# Sequence changes in a nanobody designed against a cold shock protein

The target was the cold shock protein of *Austwickia chelonae*.

Target sequence: MQASVHRYDEASGKAQVVTDAGEVLTVSATVVRSSGFHRLRIGQRLSLGLDESASVVRISVPGIEPRQSPAGTTPDTA

Starting nanobody, numbered sequentially along the chain: QVQLVESGGGLVQAGGSLRLSCAASGFDSSTDDLGWYRQAPGKEREFVAAIRWSDGTTYYADSVKGRFTISRDNAKNTVYLQMNSLKPEDTAVYYCAVISLRGDGSGRGRAYWGQGTQVTVSS

A model of the two together, with the target as the first chain:
Amino acid sequence: MQASVHRYDEASGKAQVVTDAGEVLTVSATVVRSSGFHRLRIGQRLSLGLDESASVVRISVPGIEPRQSPAGTTPDTA
Amino acid sequence: QVQLVESGGGLVQAGGSLRLSCAASGFDSSTDDLGWYRQAPGKEREFVAAIRWSDGTTYYADSVKGRFTISRDNAKNTVYLQMNSLKPEDTAVYYCAVISLRGDGSGRGRAYWGQGTQVTVSS
């Protein structure tokens, strides 16, 4: 699942992202840091990892494979 | 019920200017952002610019900073995008957007999209 960073609060480290399907989700500062980011930029493209509750648990750069086209297998990317 | 009506798209030569307008209704002026996303053929929809309706704070993607200006008319519930120094890379369908958060503190919400207006920048 891919999204764009809509807001990023540098003081708190939290982000709001808008998915391509039109959902607005919050990415916690903990998830940003544990995913290997020091900060995010507004408009930055991200791949999202969600848990079963649809909470964001990891983010990554959609780089090598910008959209998953192999049948059902998305690399676990950071 | 959010309604968005874009206008102002068209064909322009590189270096030219266009001004997009979006008349919006049904959004929450205290919590919602209004703005613009765009989608070029074969690419994903990307953020362009937004304005927080409550205080007028503006946000821009790096690729458009210095060239595009977002503004608003509070009385008309209208957001504008002034696009200057246009490049062929700016060619896309431009969508007006409302980014709305639920008022329950969950950090979740919804984006609402207009139908889009085509901007074509020829070299």

All structures and binding outcomes were predicted, and none was tested by experiment.

## Trial 1

The predicted outcome of L101M and G103F, both in the binder's CDR3, was a gain in binding. M101 kept leucine's contacts with target Q16 and V24 and also reached R7, while F103 settled against V24, where glycine had made no lasting contact. The added nonpolar contact may have outweighed the loss of binder G107's hydrogen bonds to target T26. This variant became the working design.

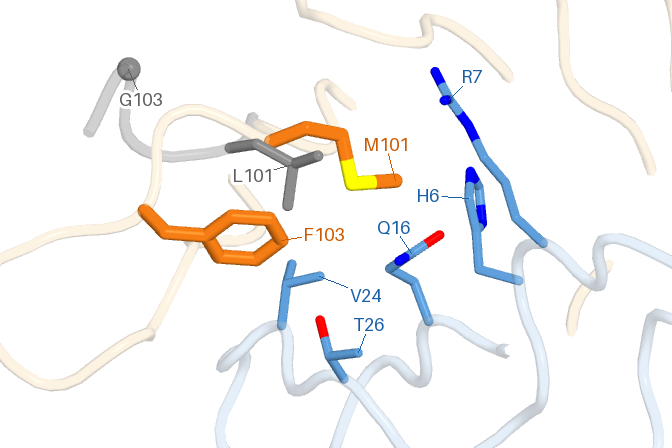
L101M and G103F with target H6, R7, Q16, V24 and T26 (old side chains gray, new ones orange, target residues blue). Each close-up shows one of several predicted models, with close polar atoms joined by dashes; the text goes by what most predictions agree on, which may be fewer bonds.

## Trial 2

With M101H in place, the binder was predicted to hold the target more loosely. Histidine hydrogen-bonded to target Q16 but gave up R7 and V24, suggesting that a flexible, nonpolar side chain suited this patch better than a polar ring. M101 was kept.

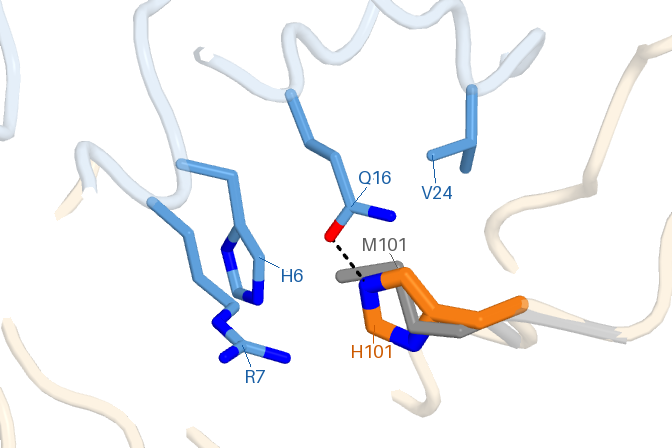
M101H with target H6, R7, Q16 and V24.

## Trial 3

For the variant with D33G, R52K, G107L and R108N, predicted affinity was far lower than the working design's. No reliable complex emerged. Removing the charges that paired binder D33 with target R7, and binder R108 with target E23, may have contributed. The changes were dropped.

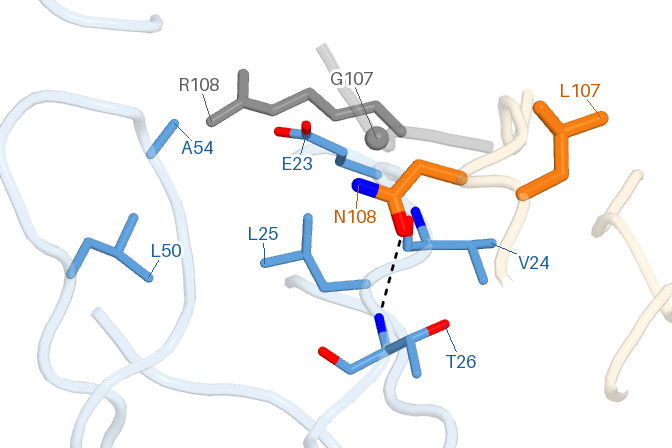
R108N and G107L with nearby target residues, including E23, V24 and L25.

## Trial 4

Modelled binding of the A50D variant showed a gain over the working design. This CDR2 alanine had only grazed target H6, whereas aspartate formed a salt bridge with target R7, already a partner of binder D33. A second carboxylate at that arginine apparently outweighed the contacts that binder Y37 and F47 lost with H6. A50D was carried forward.

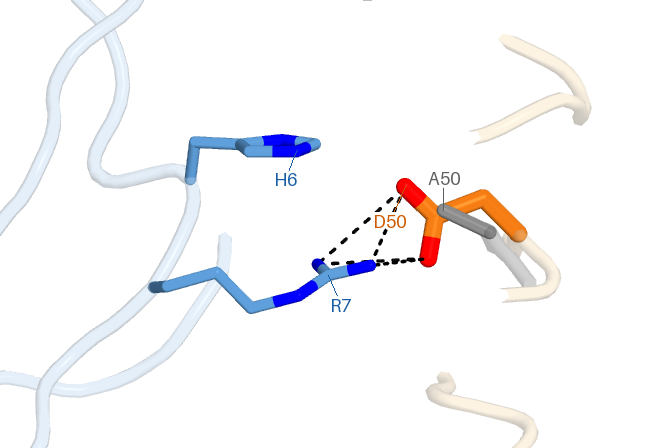
A50D with target H6 and R7.

## Trial 5

Introducing S29T, D50A, M101L and F103S gave much looser predicted binding. A50 could not pair with target R7, S103 lost phenylalanine's contact with V24, and L101 touched V24 instead of H6. Position 29 in CDR1 stayed off the interface. The lost charge pair and aromatic contact were plausible causes, and the set was discarded.

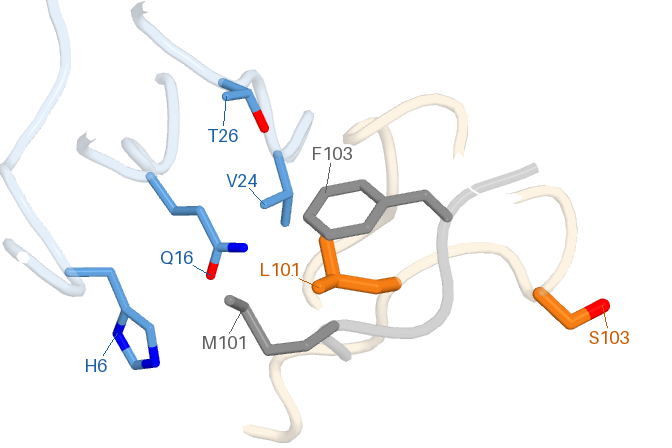
M101L and F103S with target H6, Q16, V24 and T26.

## Trial 6

Together, Y59R, F103Y, G109E and A111P were expected to make a far looser binder, and were not kept. The variant could not be placed on the target with confidence. Binder G109 and A111 had formed backbone hydrogen bonds with target V24 and G22, respectively. Proline lacks an amide hydrogen and may have disrupted this strand-like pairing, though its effect was not isolated.

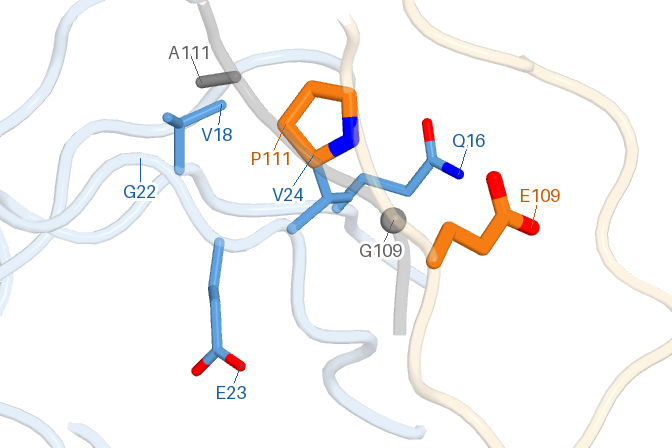
A111P and G109E with target Q16, V18, G22, E23 and V24.

## Trial 7

The computed outcome of D33T, M101H, F103L and R108Y was a large loss of binding. T33 in CDR1 still touched target H6 but lost aspartate's hydrogen bond to it and the salt bridge to R7. Y108 lost the bridge to target E23, and L103 left V24. A new hydrogen bond from H101 to target H6 evidently did not compensate, and the working design stood.

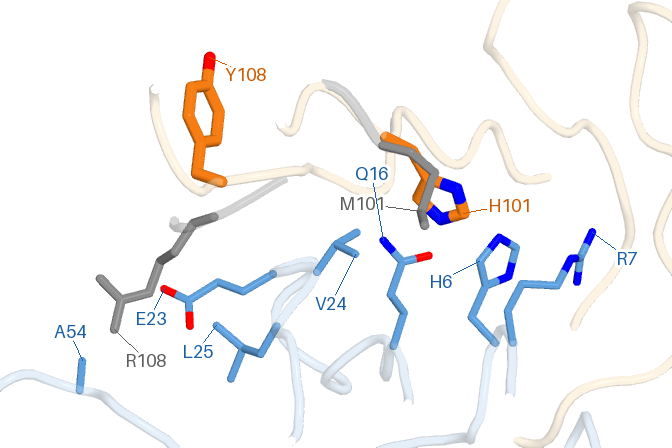
R108Y and M101H with nearby target residues, including H6, Q16, E23 and L25.

## Trial 8

Once S100Y was made, the binder was predicted to bind far more loosely. Serine and tyrosine at this CDR3 position both merely brushed target V24, so the contacts did not explain the loss. The change was dropped.

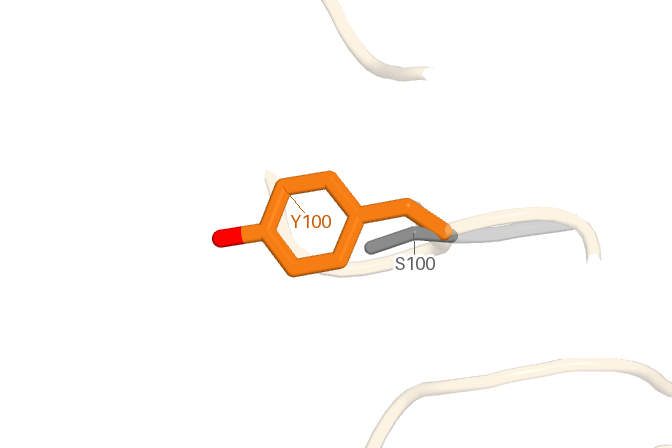
S100Y, with no target residue close enough to be drawn.

## Trial 9

The variant with S100R and R108I had far lower predicted affinity and was set aside. Position 100 remained marginal to the interface. I108 lay against target E23 and L25 but could not form arginine's salt bridge, a plausible cause of the loss. Binder F103 and W113 also lost contact with target V24 and V18, respectively.

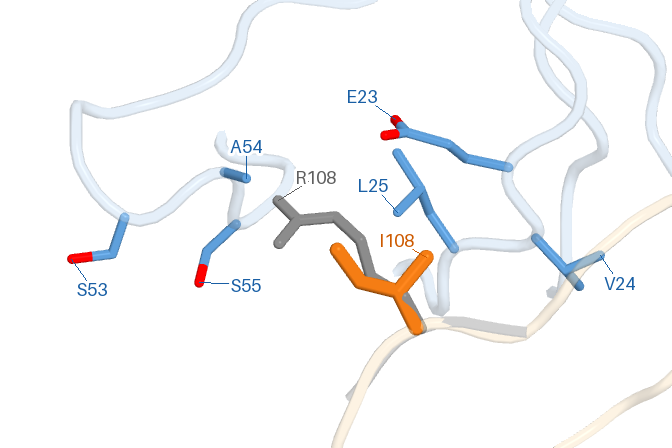
R108I with nearby target residues, including E23, L25 and A54.

## Trial 10

When binding was modelled for R52K, S100R, R102K and A111S, the result was a gain over the working design. S111 kept the backbone pairing with target G22 and added a side-chain hydrogen bond to that residue's backbone, as a small hydroxyl group can. The other changed positions made little or no contact. Elsewhere, binder R45 gained a hydrogen bond to the backbone of target T19, and binder I99 reached target V24. No single change could be credited, and all four were carried forward.

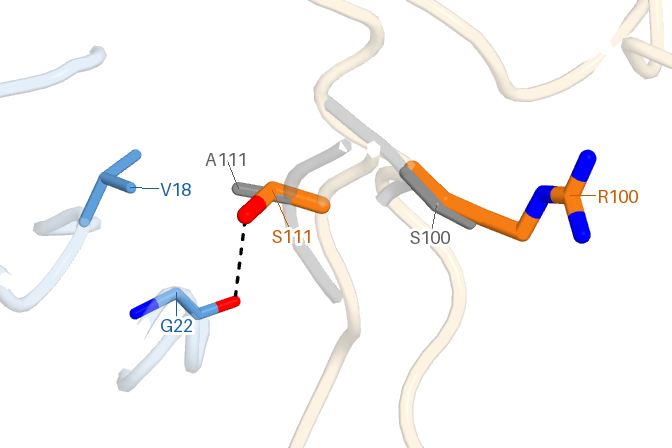
A111S and S100R with target V18 and G22.

## Trial 11

Introducing Y59F, I99L, R100M and G107L led to much looser predicted binding, with no dependable bound arrangement. Binder I99 had nestled against target H6, V18 and V24, and leucine's different branching may have fitted less well. Replacing G107 could also have constrained CDR3. None of the changes was retained.

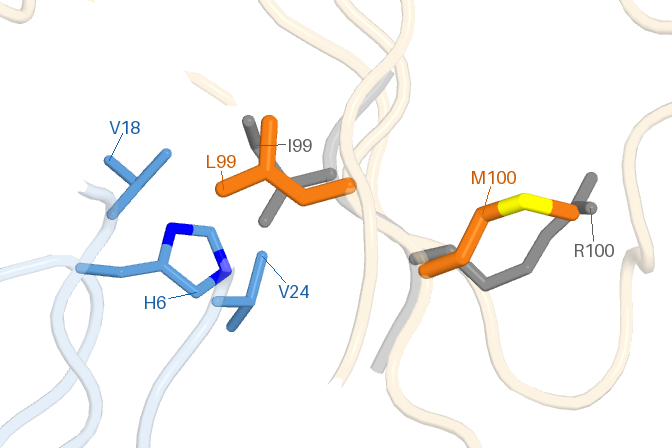
I99L and R100M with target H6, V18 and V24.

## Trial 12

G105D was expected to make the binder neither tighter nor looser. Neither residue made a lasting target contact from this CDR3 position, so the added charge presumably found no partner. G105 stayed.

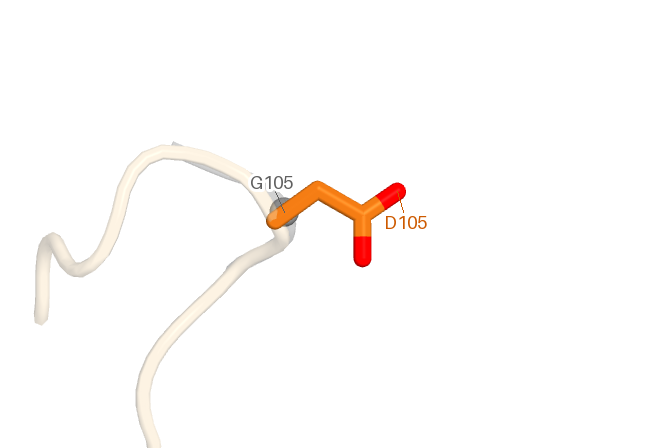
G105D, with no target residue near enough to be shown.

## Trial 13

The predicted outcome of R108I alone was a large loss of binding. Isoleucine still touched target E23 and L25, but the salt bridge to E23 was gone. This isolated change suggested that nonpolar contact could not replace the charge pair, consistent with trial 9. R108 was kept.

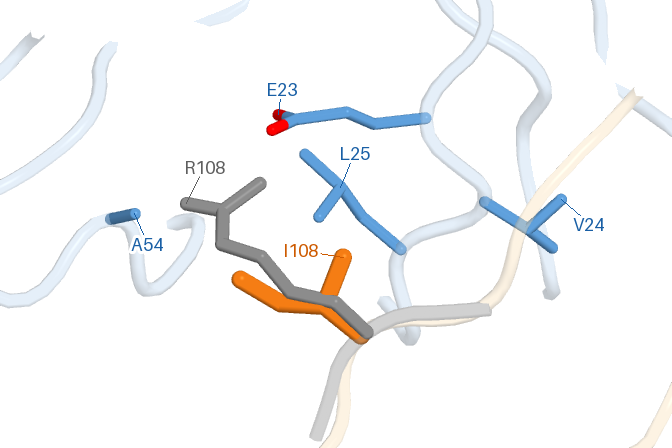
R108I with target E23, V24, L25 and A54.

## Trial 14

With D50A and R100P in place, the modelled binder held the target far more loosely. P100 rested against target V24, but A50 lost the salt bridge to R7. As in trial 5, binder Y37 regained its hydrogen bond to target H6, apparently a poor exchange. Proline may also have altered the loop, and both changes were dropped.

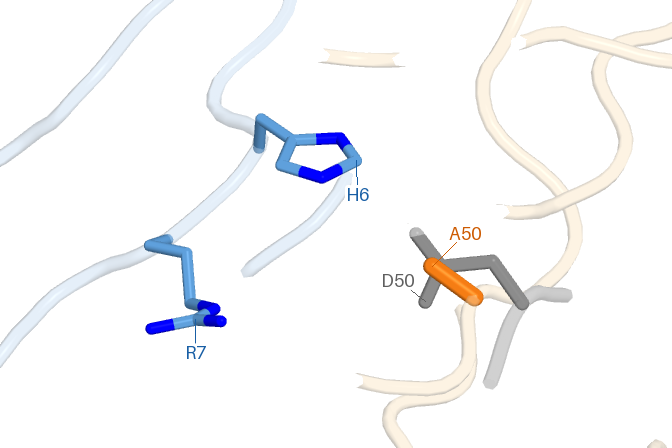
D50A with target H6 and R7.

## Trial 15

For D50A, K52N, F103L and G109P, computed affinity was far lower than the working design's. Position 50 again lost its bridge to target R7. Target V24 lost both the contact from binder position 103 and its backbone hydrogen bond with position 109, where proline offered only packing. Any of these losses could have contributed, and the variant was discarded.

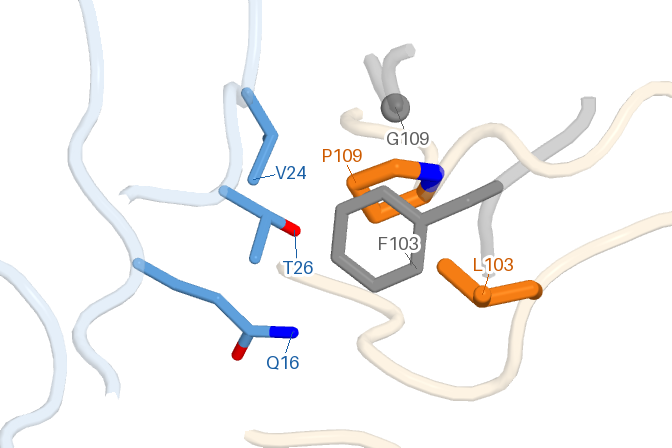
G109P and F103L with target Q16, V24 and T26.

## Trial 16

Modelled binding for R100Y, R108K, G109S and S111Y showed a large loss, and no convincing complex was obtained. Lysine preserved the charge at position 108 but not arginine's shape. Larger residues at 109 and 111 may have crowded the backbone pairing with target V24 and G22. The working design was unchanged.

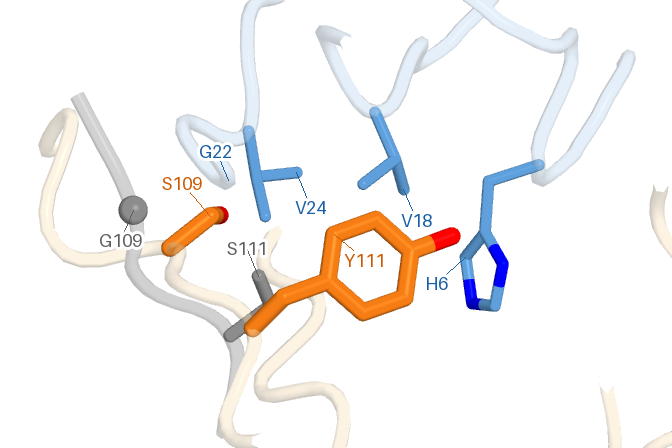
S111Y and G109S, laid onto the earlier design's pose, with target H6, V18, G22 and V24.

## Trial 17

Introducing Y59N left predicted binding about steady. Asparagine at this CDR2 position kept contact with target I42 but not R7, while binder R108 gained a hydrogen bond to the backbone of target S53. The aromatic ring thus seemed dispensable, although Y59 was retained.

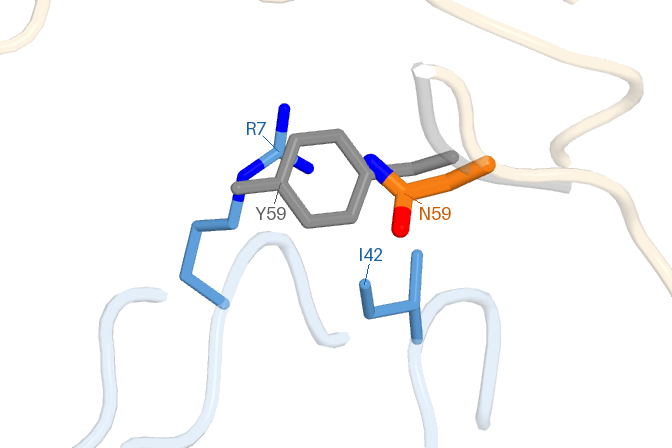
Y59N with target R7 and I42.

## Trial 18

D33Q and S111R were expected to make a far looser binder, and its position on the target was uncertain. Glutamine removed a charge that had paired with target R7, and arginine may have been too bulky beside target G22. Neither change was kept.

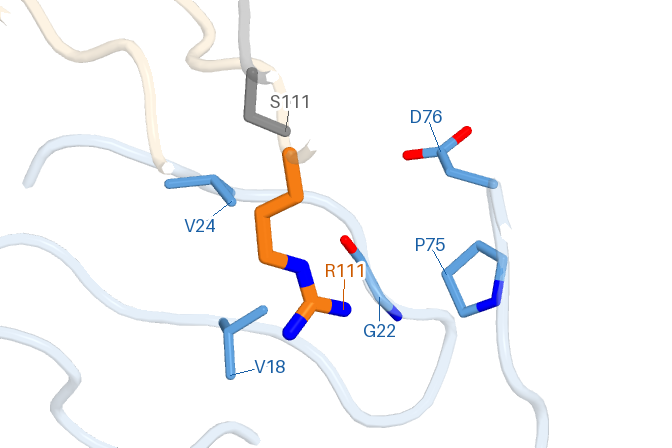
S111R with target V18, G22, V24, P75 and D76.

## Final design and target preferences

The best design came from trial 10 and was predicted to bind far better than the starting nanobody. It carried A50D, R52K, S100R, L101M, R102K, G103F and A111S.

Final sequence: QVQLVESGGGLVQAGGSLRLSCAASGFDSSTDDLGWYRQAPGKEREFVADIKWSDGTTYYADSVKGRFTISRDNAKNTVYLQMNSLKPEDTAVYYCAVIRMKFDGSGRGRSYWGQGTQVTVSS

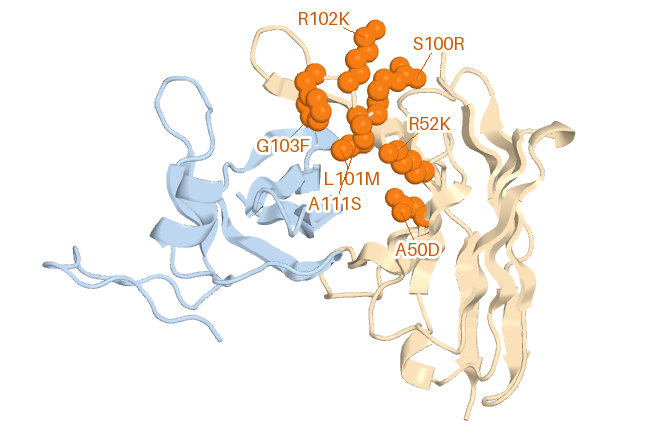
The final complex, with the target pale blue, the binder pale orange and side chains that differ from the start as orange spheres.

The predictions favored complementary charges: aspartates at binder positions 33 and 50 for target R7, and arginine at 108 for target E23. Single changes supported this at 50 and 108. They also favored nonpolar side chains (I99, M101 and F103) over target H6, Q16, V18 and V24, and small residues (G109 and S111) where CDR3 paired with the target backbone. Framework residues E44, R45 and F47 of the binder also made contacts but were never varied.

The predictions tolerated Y59N and G105D but disfavored histidine at 101, tyrosine at 100 and removal of the salt bridges from 33, 50 or 108. They also argued against proline or bulky residues at 109 and 111, although that evidence came only from combined changes.